Shaping a nanobody against an RNA polymerase sigma subunit

A phenylalanine sits in the middle of this helical binding site, with tyrosines and isoleucines nearby and mostly acidic residues around them. It belongs to the target, a sigma subunit of DNA-directed RNA polymerase.

The target sequence: MQATIPGDQQDKHSQIELAVERVKAGEQQAYEIIIRQFERQMYTYCFYILKNHEATEDAVQDIFIRAYENLHQYSRQTSFSAWLYKMAYHHLMNIKKKHSRWLRLVQQVKEQDPIVQVSPYKSVIEELLTYLTPEERHILLLKAVEQYSFEEISNIMGLKSATIRKKYERLRRKLLDHRSKGGLVNGQTPNTTL

The starting nanobody: QLQLVESGGGLVQAGGSLRLSCTASGFGFGLGWFRQGPGKEREFVASISTILGRTYYADSVKGRFTISRDNAKNTLYLQMNSLKSEDTAVYYCAAALIFSSDQVRLPEVYQYWGKGTRVTVSS

Structure prediction before any mutation:
């Protein structure tokens, strides 16, 4: 009898950890397995933060290159995906810090946020993000979209797990209150459908 | 470590088309094409990133040339259309293990080079 096959998520976890070991052992081509597994989710995560196609492509490339260069520092005390997203989070925070500094220097009032390449099936997430602070956007994306545990998000963002849990509960309540009171933002949001 | 073998060069009339191929062995974050015309320095033509398949083109070839990669065959292609006599050159496949997008056009970023394939465009 074969050992019980782990669930879909556990199978992907095991396959990625094996690819990491192959790369560490000198089989560098195995890194392409890692790239293919994560590049679309990473693009989506980065895009919801950066809202610019070209900036997102640059960020995703830099994240994977940095992870490759630092692969020897990864240990199985966390999942590889959580370790990779920790790098992504820090990279995105650095980009946003530089962007905010540029805005203060040039004093531009016109924000290009949001950028209008919305597909209909993604408009709900994009609208929800407009009500959130940058920190809350990361928490929402990491918890609800990427499905990390609060402990994993704690490691990714460098905040205590209890703090992440409280912030997530508050942002959930904010979003539920906003949707149940849809008329409170009448005419100020692009999406009036609830 | 990484080996590159080009093919597909030849003689073609102006306005014609030609497709170059490069079989790569090994891993890199960037693959590209450079060319060197008679009496000229080696110049950037096009490159493609392993990440998301992002492409980069020299202005002189944009709209006429298309770079692509077949991941399963680990083969890089350059489709060259609307060829001009100015495109006559030895075309080199190149690979970079690590590079940033702002340096992708610099030959110094590419550590591995093929022997080249000659393309001659006659009038």
């Amino acid at each position: 009898m074969q050992a019980t096959i782990p669930g879909d998520q556990q199978d992907k976890h095991s396959q990625i950890e094996l690819a990491v070991e192959r790369v560490k052992a000198g089989e560098q081509q195995a890194y392409e397995i890692i790239i293919r597994q994560f590049e679309r989710q990473m693009y989506t995560y980065c895009f919801y933060i950066l809202k610019n196609h070209e900036a997102t492509e640059d960020a995703v490339q830099d994240i994977f290159i940095r992870a490759y260069e630092n692969l020897h520092q990864y240990s199985r005390q966390t999942s590889f995906s959580a370790w990779l997203y920790k790098m992504a989070y820090h990279h995105l925070m650095n980009i946003k810090k530089k962007h905010s500094r540029w805005l203060r220097l040039v004093q531009q009032v016109k924000e290009q946020d949001p950028i209008v390449q919305v597909s209909p099936y993604k408009s709900v997430i994009e609208e929800l993000l407009t009500y959130l602070t940058p920190e809350e956007r990361h928490i929402l994306l990491l918890k609800a979209v990427e499905q990390y545990s609060f402990e994993e998000i704690s490691n990714i963002m460098g905040l205590k797990s209890a703090t992440i849990r409280k912030k997530y509960e508050r942002l959930r309540r904010k979003l539920l209150d906003h949707r149940s009171k849809g008329g409170l933002v009448n005419g100020q949001t692009p999406n009036t459908t609830l | 470590q990484l080996q590159l073998v080009e093919s597909g060069g030849g003689l073609v009339q102006a306005g014609g088309s030609l497709r170059l191929s490069c079989t790569a062995s090994g891993f890199g974050f960037g693959l590209g094409w450079f060319r060197q015309g008679p009496g000229k320095e080696r110049e950037f033509v096009a490159s493609i990133s392993t990440i998301l398949g992002r492409t980069y083109y020299a202005d002189s070839v944009k709209g006429r040339f298309t770079i692509s990669r077949d991941n399963a065959k680990n083969t890089l292609y350059l489709q060259m259309n609307s060829l001009k006599s100015e495109d006559t050159a030895v075309y080199y496949c190149a690979a970079a293990l690590i590079f940033s997008s702002d340096q992708v056009r610099l030959p110094e970023v590419y550590q591995y080079w093929g022997k080249g394939t000659r393309v001659t465009v006659s009038s």

All structures and outcomes here are computed predictions, with no experimental test behind them. Residues are numbered sequentially along each chain, without an antibody numbering scheme.

The binder starts out using all three of its variable loops. In CDR1, F27 and F29 rest against the target's Y31 and Y68. In CDR2, I51 meets the target's central F64, while L52 reaches its Y43. In CDR3, I98 lies along the target's I65, Y68 and E69. Each mutant is made from and compared with the current lead, initially this starting design.

What happens when I51V shortens a side chain in CDR2? Predicted affinity increases, and the mutant becomes the current lead. Valine touches the same target residues as isoleucine: I35, V60, Q61 and F64. Elsewhere, the binder's Y56 and S101 gain hydrogen bonds to the target's D58 and D62, respectively, so the smaller side chain may let the neighboring loops settle more comfortably.

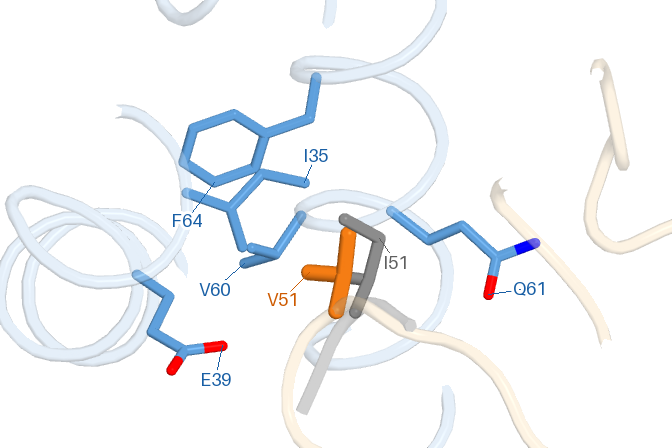
I51V beside the target's I35, V60, Q61 and F64, with the old side chain in gray, the new one in orange and target residues in blue. Dashes in these pictures mark polar contacts in a single prediction; the text counts only contacts that most of the models share.

How does F29A, in CDR1, fare? It comes out far behind in the prediction. The phenylalanine ring lies against the target's Y31, F64, I65 and Y68, whereas the alanine mutant cannot be placed reliably on the target. A methyl group is probably too small to cover this broad, largely aromatic patch.

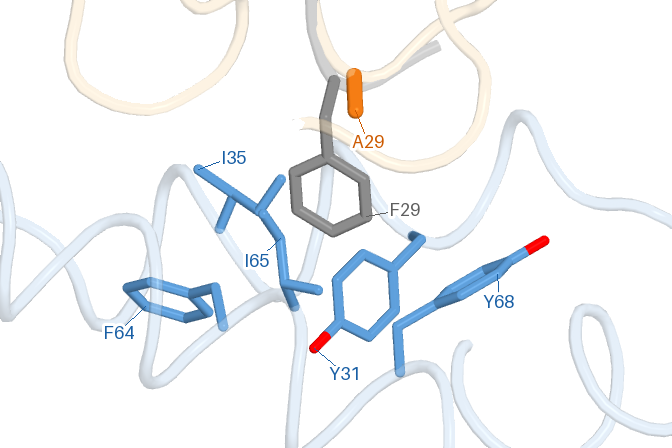
F29A laid onto the earlier design's pose, with the target's Y31, F64, I65 and Y68.

Does swapping a CDR2 hydroxyl for a methyl, T50V, make a difference? Predicted affinity stays about the same, and threonine remains. Valine gives up contact with the target's E32 but keeps the hydrogen bond to its R36. That bond comes from the binder's backbone, which may explain why the side chain matters little.

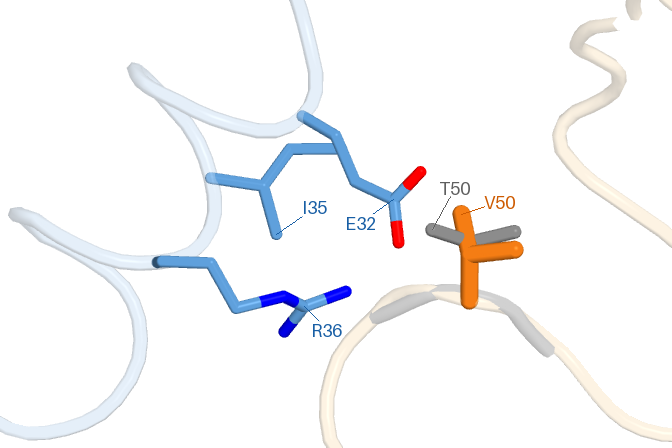
T50V with the target's E32, I35 and R36.

What about T50A/L52F/S101M, spanning CDR2 and CDR3? The combination is expected to reduce affinity sharply, and no dependable binding arrangement emerges. Phenylalanine may crowd the space that leucine fills among the target's E39, Y43, E57 and V60. Methionine lacks the hydroxyl that serine offers the target's D62, and alanine has less surface to set against its E32. The blame cannot be assigned to any single change.

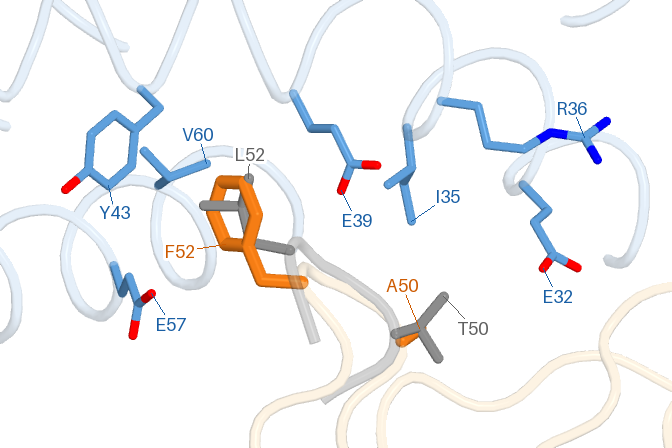
L52F and T50A with the target's E32, R36, E39, Y43, E57 and V60.

Where does S49G, in CDR2, leave the design? Predicted affinity decreases steeply. The serine hydrogen-bonds to the target's Q61, and with glycine the binder's placement becomes uncertain. The missing bond may be only part of the story, since glycine also frees the backbone and could loosen the loop that presents V51 and L52.

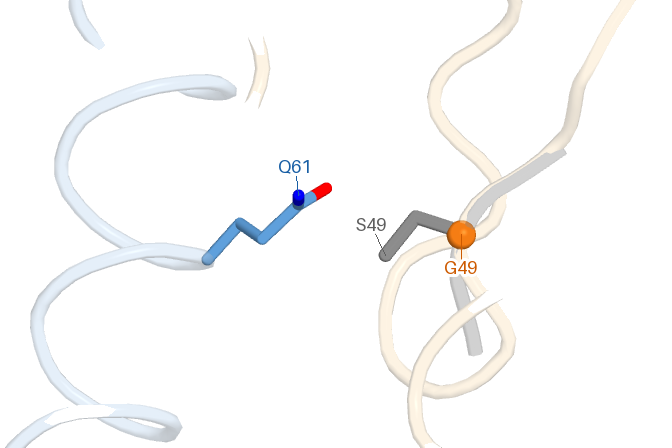
S49G laid onto the earlier design's pose, with the target's Q61.

How does the site respond to S101R in CDR3? This change is predicted to boost binding, and it carries forward. Serine touches the target's D58 and hydrogen-bonds to its D62, while arginine forms salt bridges with both. A long, positive side chain suits this acidic stretch, apparently enough to offset the lost bond between the binder's Y56 and the target's D58.

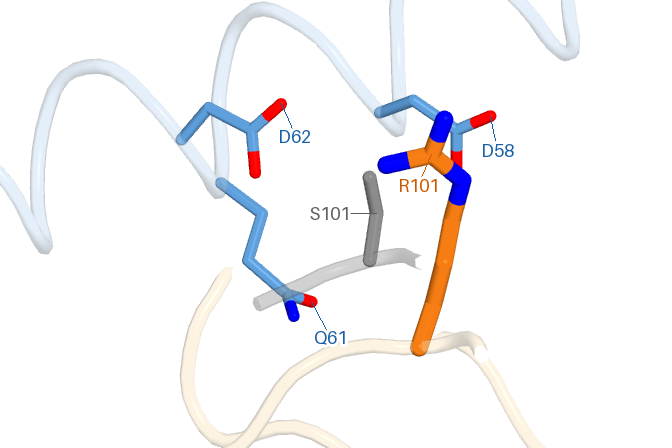
S101R with the target's D58, Q61 and D62.

What comes of making F29W/R54N/R101Y together? The mutant falls far behind in the prediction. Tryptophan reaches the same target residues as phenylalanine, but the binder's F27 and L97 lose touch with the target's Y68. Replacing the arginines also trades salt bridges to the target's E57, D58 and D62 for hydrogen bonds to E57 and D58. Lost charge pairing and extra bulk are both plausible causes, and this mutant does not separate them.

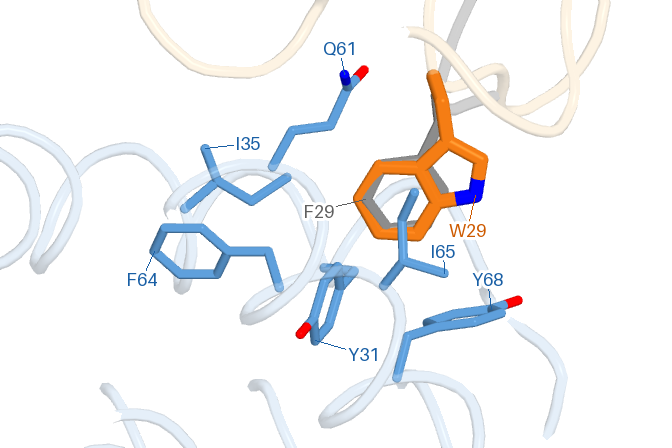
F29W with the target's Y31, F64, I65 and Y68.

And I98R/V104A/V109Q, all in CDR3? Predicted affinity increases, and all three changes join the current lead. Arginine keeps isoleucine's contact with the target's I65, leaves its Y68 and adds a salt bridge to its E69. Binder positions 104 and 109 have no lasting contact before or after, so the bridge is an appealing explanation, though it is not isolated. The gain comes even as the binder's S49 loses its hydrogen bond to the target's Q61, and R54 its bridge to the target's D58.

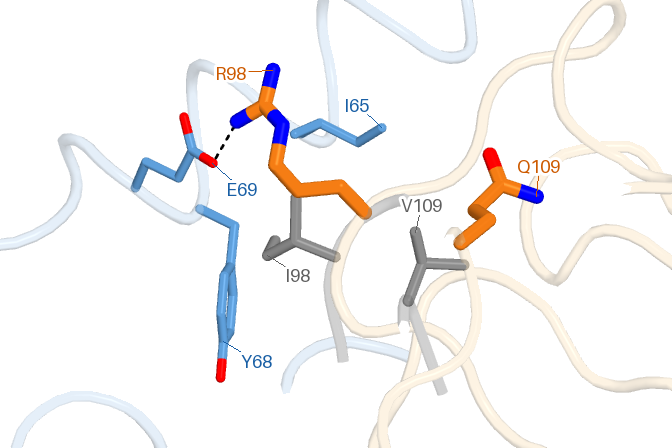
I98R and V109Q with the target's I65, Y68 and E69.

What does F99Y, one step along the loop, do? It comes out roughly level in the prediction and is not kept. Phenylalanine rests on the target's Q61 and bonds to it through the backbone, while tyrosine only grazes the target's Q61 and I65. Those phenylalanine contacts seem to contribute little.

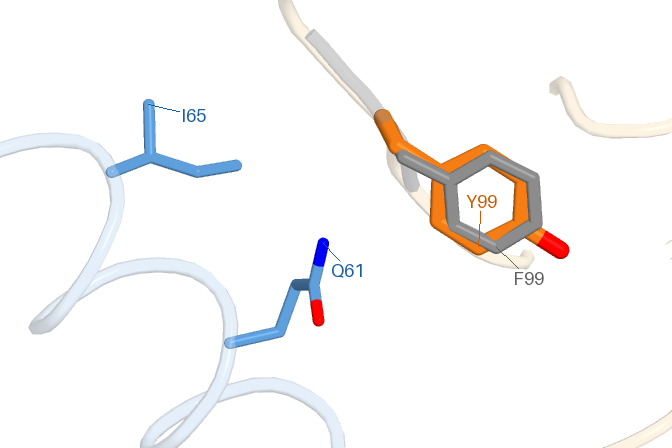
F99Y with the target's Q61 and I65.

Does it matter if D102A removes a negative charge from CDR3? Predicted binding is essentially unchanged, so the current lead stands. Dropping an acid might seem useful against an acidic site, but neither aspartate nor alanine stays in contact with the target here.

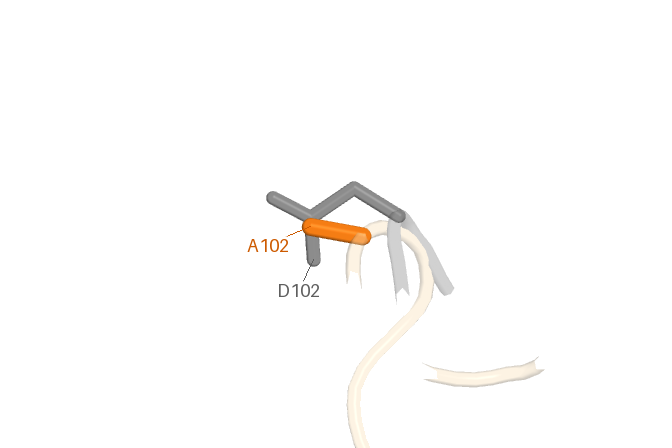
D102A, with no target residue close enough to draw.

How does T50V behave now that CDR3 has changed? Again, predicted affinity hardly moves, and the change is set aside. This time valine keeps the contact with the target's E32 and loses the backbone bond to its R36, suggesting that neither interaction is decisive alone.

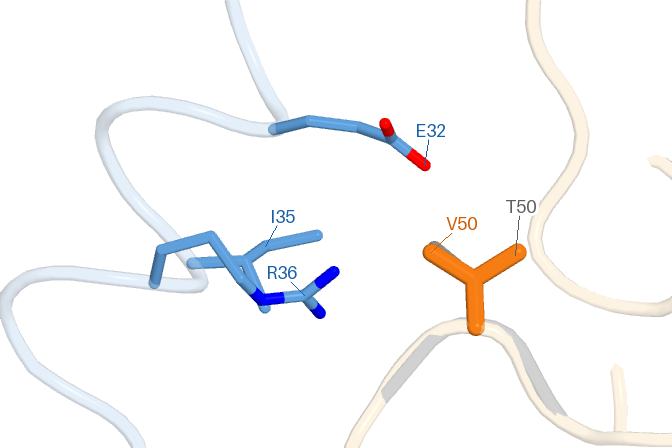
T50V beside the target's E32, I35 and R36.

What follows from G26A/S49D/R98L, one change in each loop? It is predicted to diminish binding greatly, and the complex can no longer be modelled with confidence. Leucine cannot reproduce arginine's salt bridge to the target's E69. Aspartate brings negative charge toward an acidic surface, where serine just brushes the target's Q61. Alanine may restrict the backbone where glycine skims the target's Q29. Any of these could contribute.

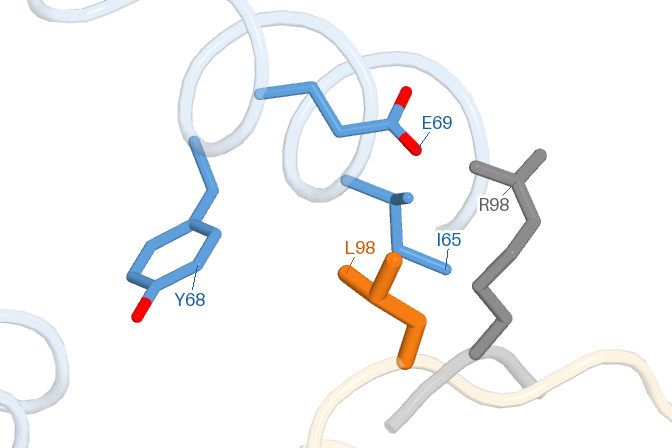
R98L with the target's I65, Y68 and E69.

How does L52N, a polar side chain of similar size in CDR2, compare? It comes out behind in the prediction. Leucine nestles among the target's E39, Y43, E57 and V60, with a backbone bond to E39, whereas asparagine makes only a hydrogen bond to the backbone of E57. The binder's neighboring T50 and V51 lose contacts too, so nonpolar bulk here probably helps seat the loop.

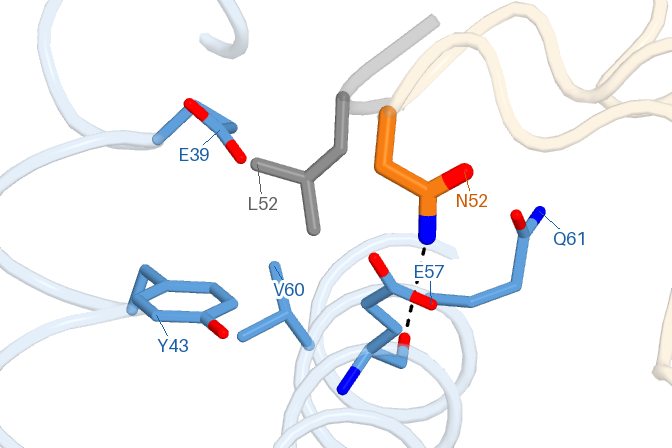
L52N with the target's E39, Y43, E57 and V60.

What is the effect of Q103L/R105Y/Q111N, further along CDR3? Expected affinity is much the same, and the mutant is not adopted. None of these positions engages the target consistently, with either the old side chains or the new.

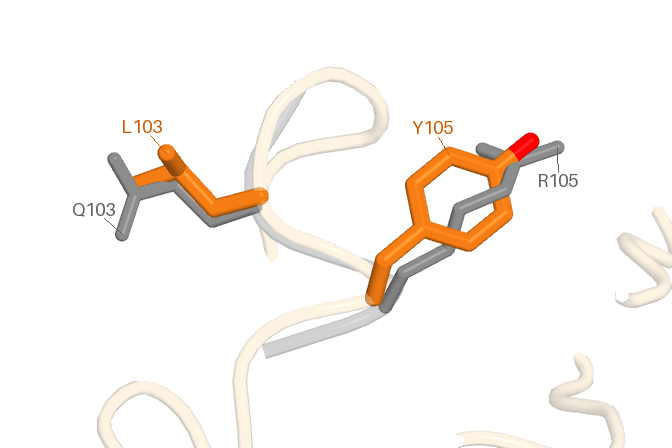
Q103L and R105Y, with no target residue close enough to draw.

And Q111N by itself? It also draws level in the prediction, leaving the current lead in place. Shortening this amide side chain neither makes nor breaks a stable contact with the target.

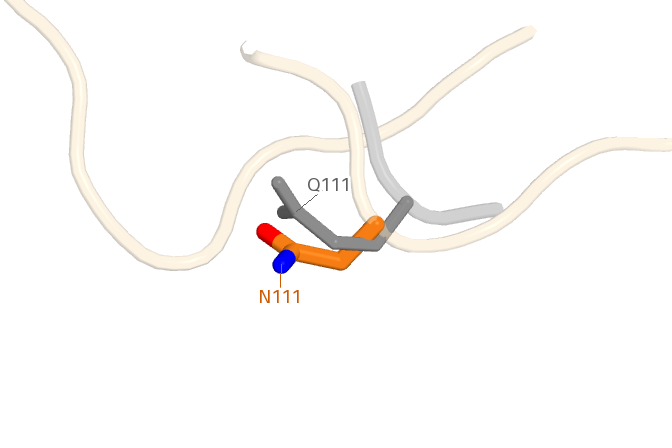
Q111N, with no target residue near enough to show.

What if T50I puts a larger branched side chain in CDR2? Predicted affinity holds steady, and the change is not kept. Like threonine, isoleucine touches the target's E32 and bonds to its R36 through the backbone. The position appears to accept threonine, valine and isoleucine about equally.

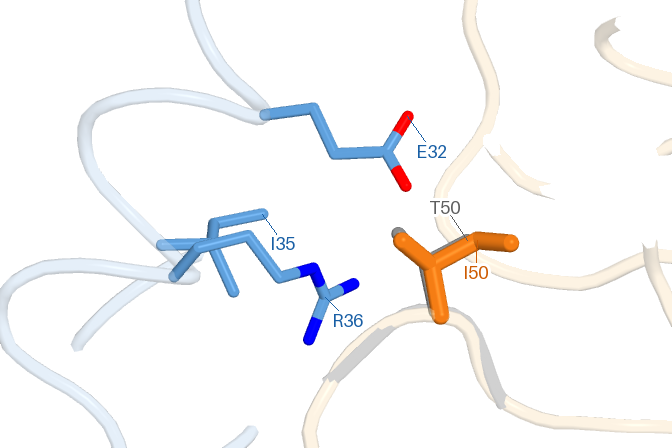
T50I with the target's E32, I35 and R36.

How do three familiar changes combine in T50V/D102A/Q103L? Together they are expected to enhance affinity, and the mutant becomes the current lead. Valine preserves threonine's contacts with the target's E32 and R36, while binder positions 102 and 103 still have no regular partner. The contacts do not explain the gain. Each change has appeared in a neutral mutant, so small effects may be adding up.

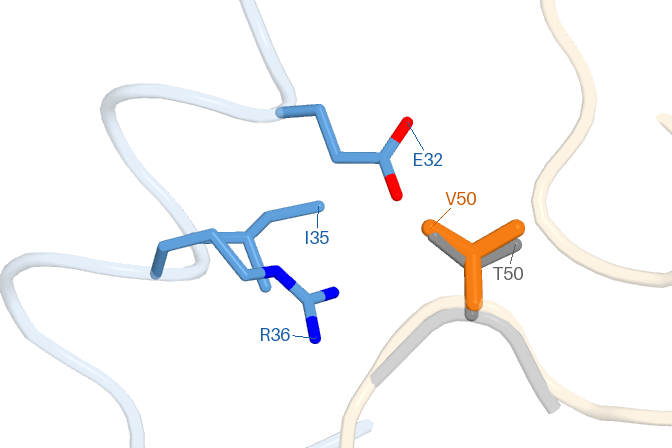
T50V shown with the target's E32, I35 and R36.

What happens when F29L exchanges a CDR1 ring for a branched hydrophobe? Predicted affinity decreases by a wide margin. Of phenylalanine's partners on the target, Y31, F64, I65 and Y68, leucine retains only I65. The binder also shifts, and its V51 loses the target's V60. Taken with the alanine result, this suggests that the patch needs the reach and flat face of a ring.

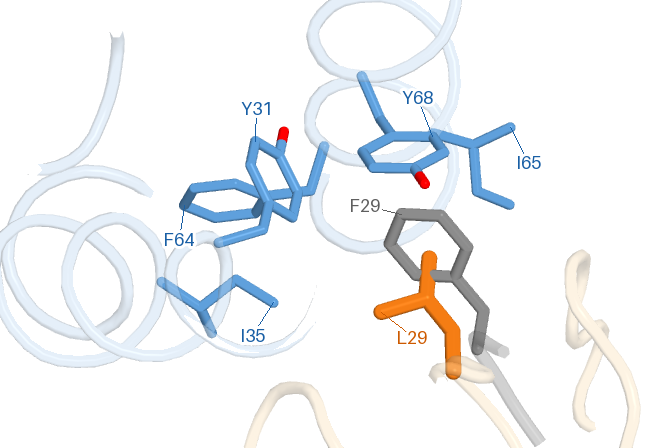
F29L with the target's Y31, F64, I65 and Y68.

The best design overall carries T50V/I51V/I98R/S101R/D102A/Q103L/V104A/V109Q. It comes out far ahead of the starting nanobody in the prediction, and its interface is modelled with confidence.

Its sequence: QLQLVESGGGLVQAGGSLRLSCTASGFGFGLGWFRQGPGKEREFVASISVVLGRTYYADSVKGRFTISRDNAKNTLYLQMNSLKSEDTAVYYCAAALRFSRALARLPEQYQYWGKGTRVTVSS

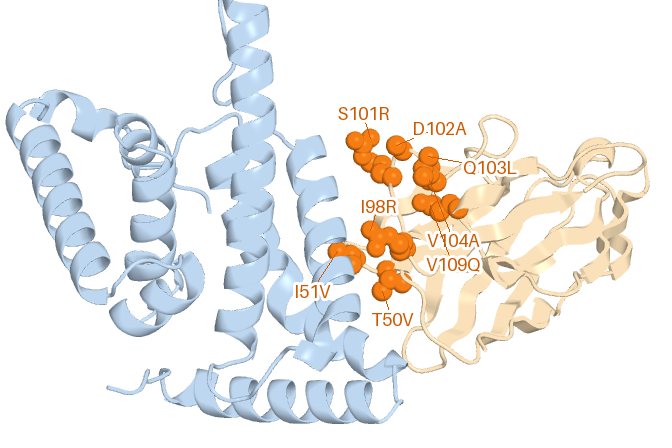
The whole final complex, with the target in pale blue, the binder in pale orange and side chains that differ from the start as orange spheres.

The predictions favor a binder with a well-fitted nonpolar center. That means phenylalanine at 29 against the target's Y31, F64, I65 and Y68, with the binder's F27 alongside. It also means valine at 51 against the target's I35, V60, Q61 and F64, and leucine at 52 beside its Y43 and V60.

Around that center, they favor positive charge. In the best design, the binder's R54, R69, R98 and R101 pair with the target's E57, E32, E69 and D58, respectively, although only R101 is supported by a change made alone. Binder position 50 accepts several branched side chains, and the CDR3 positions tried from 102 onward leave room for variation.

The changes to avoid, by these predictions, are a smaller, nonaromatic residue at 29, glycine at 49 and a polar residue such as asparagine at 52. Larger rings at 29 or 52, an acid at 49 and removal of the interface arginines also deserve caution, though the evidence against them comes only from combined changes.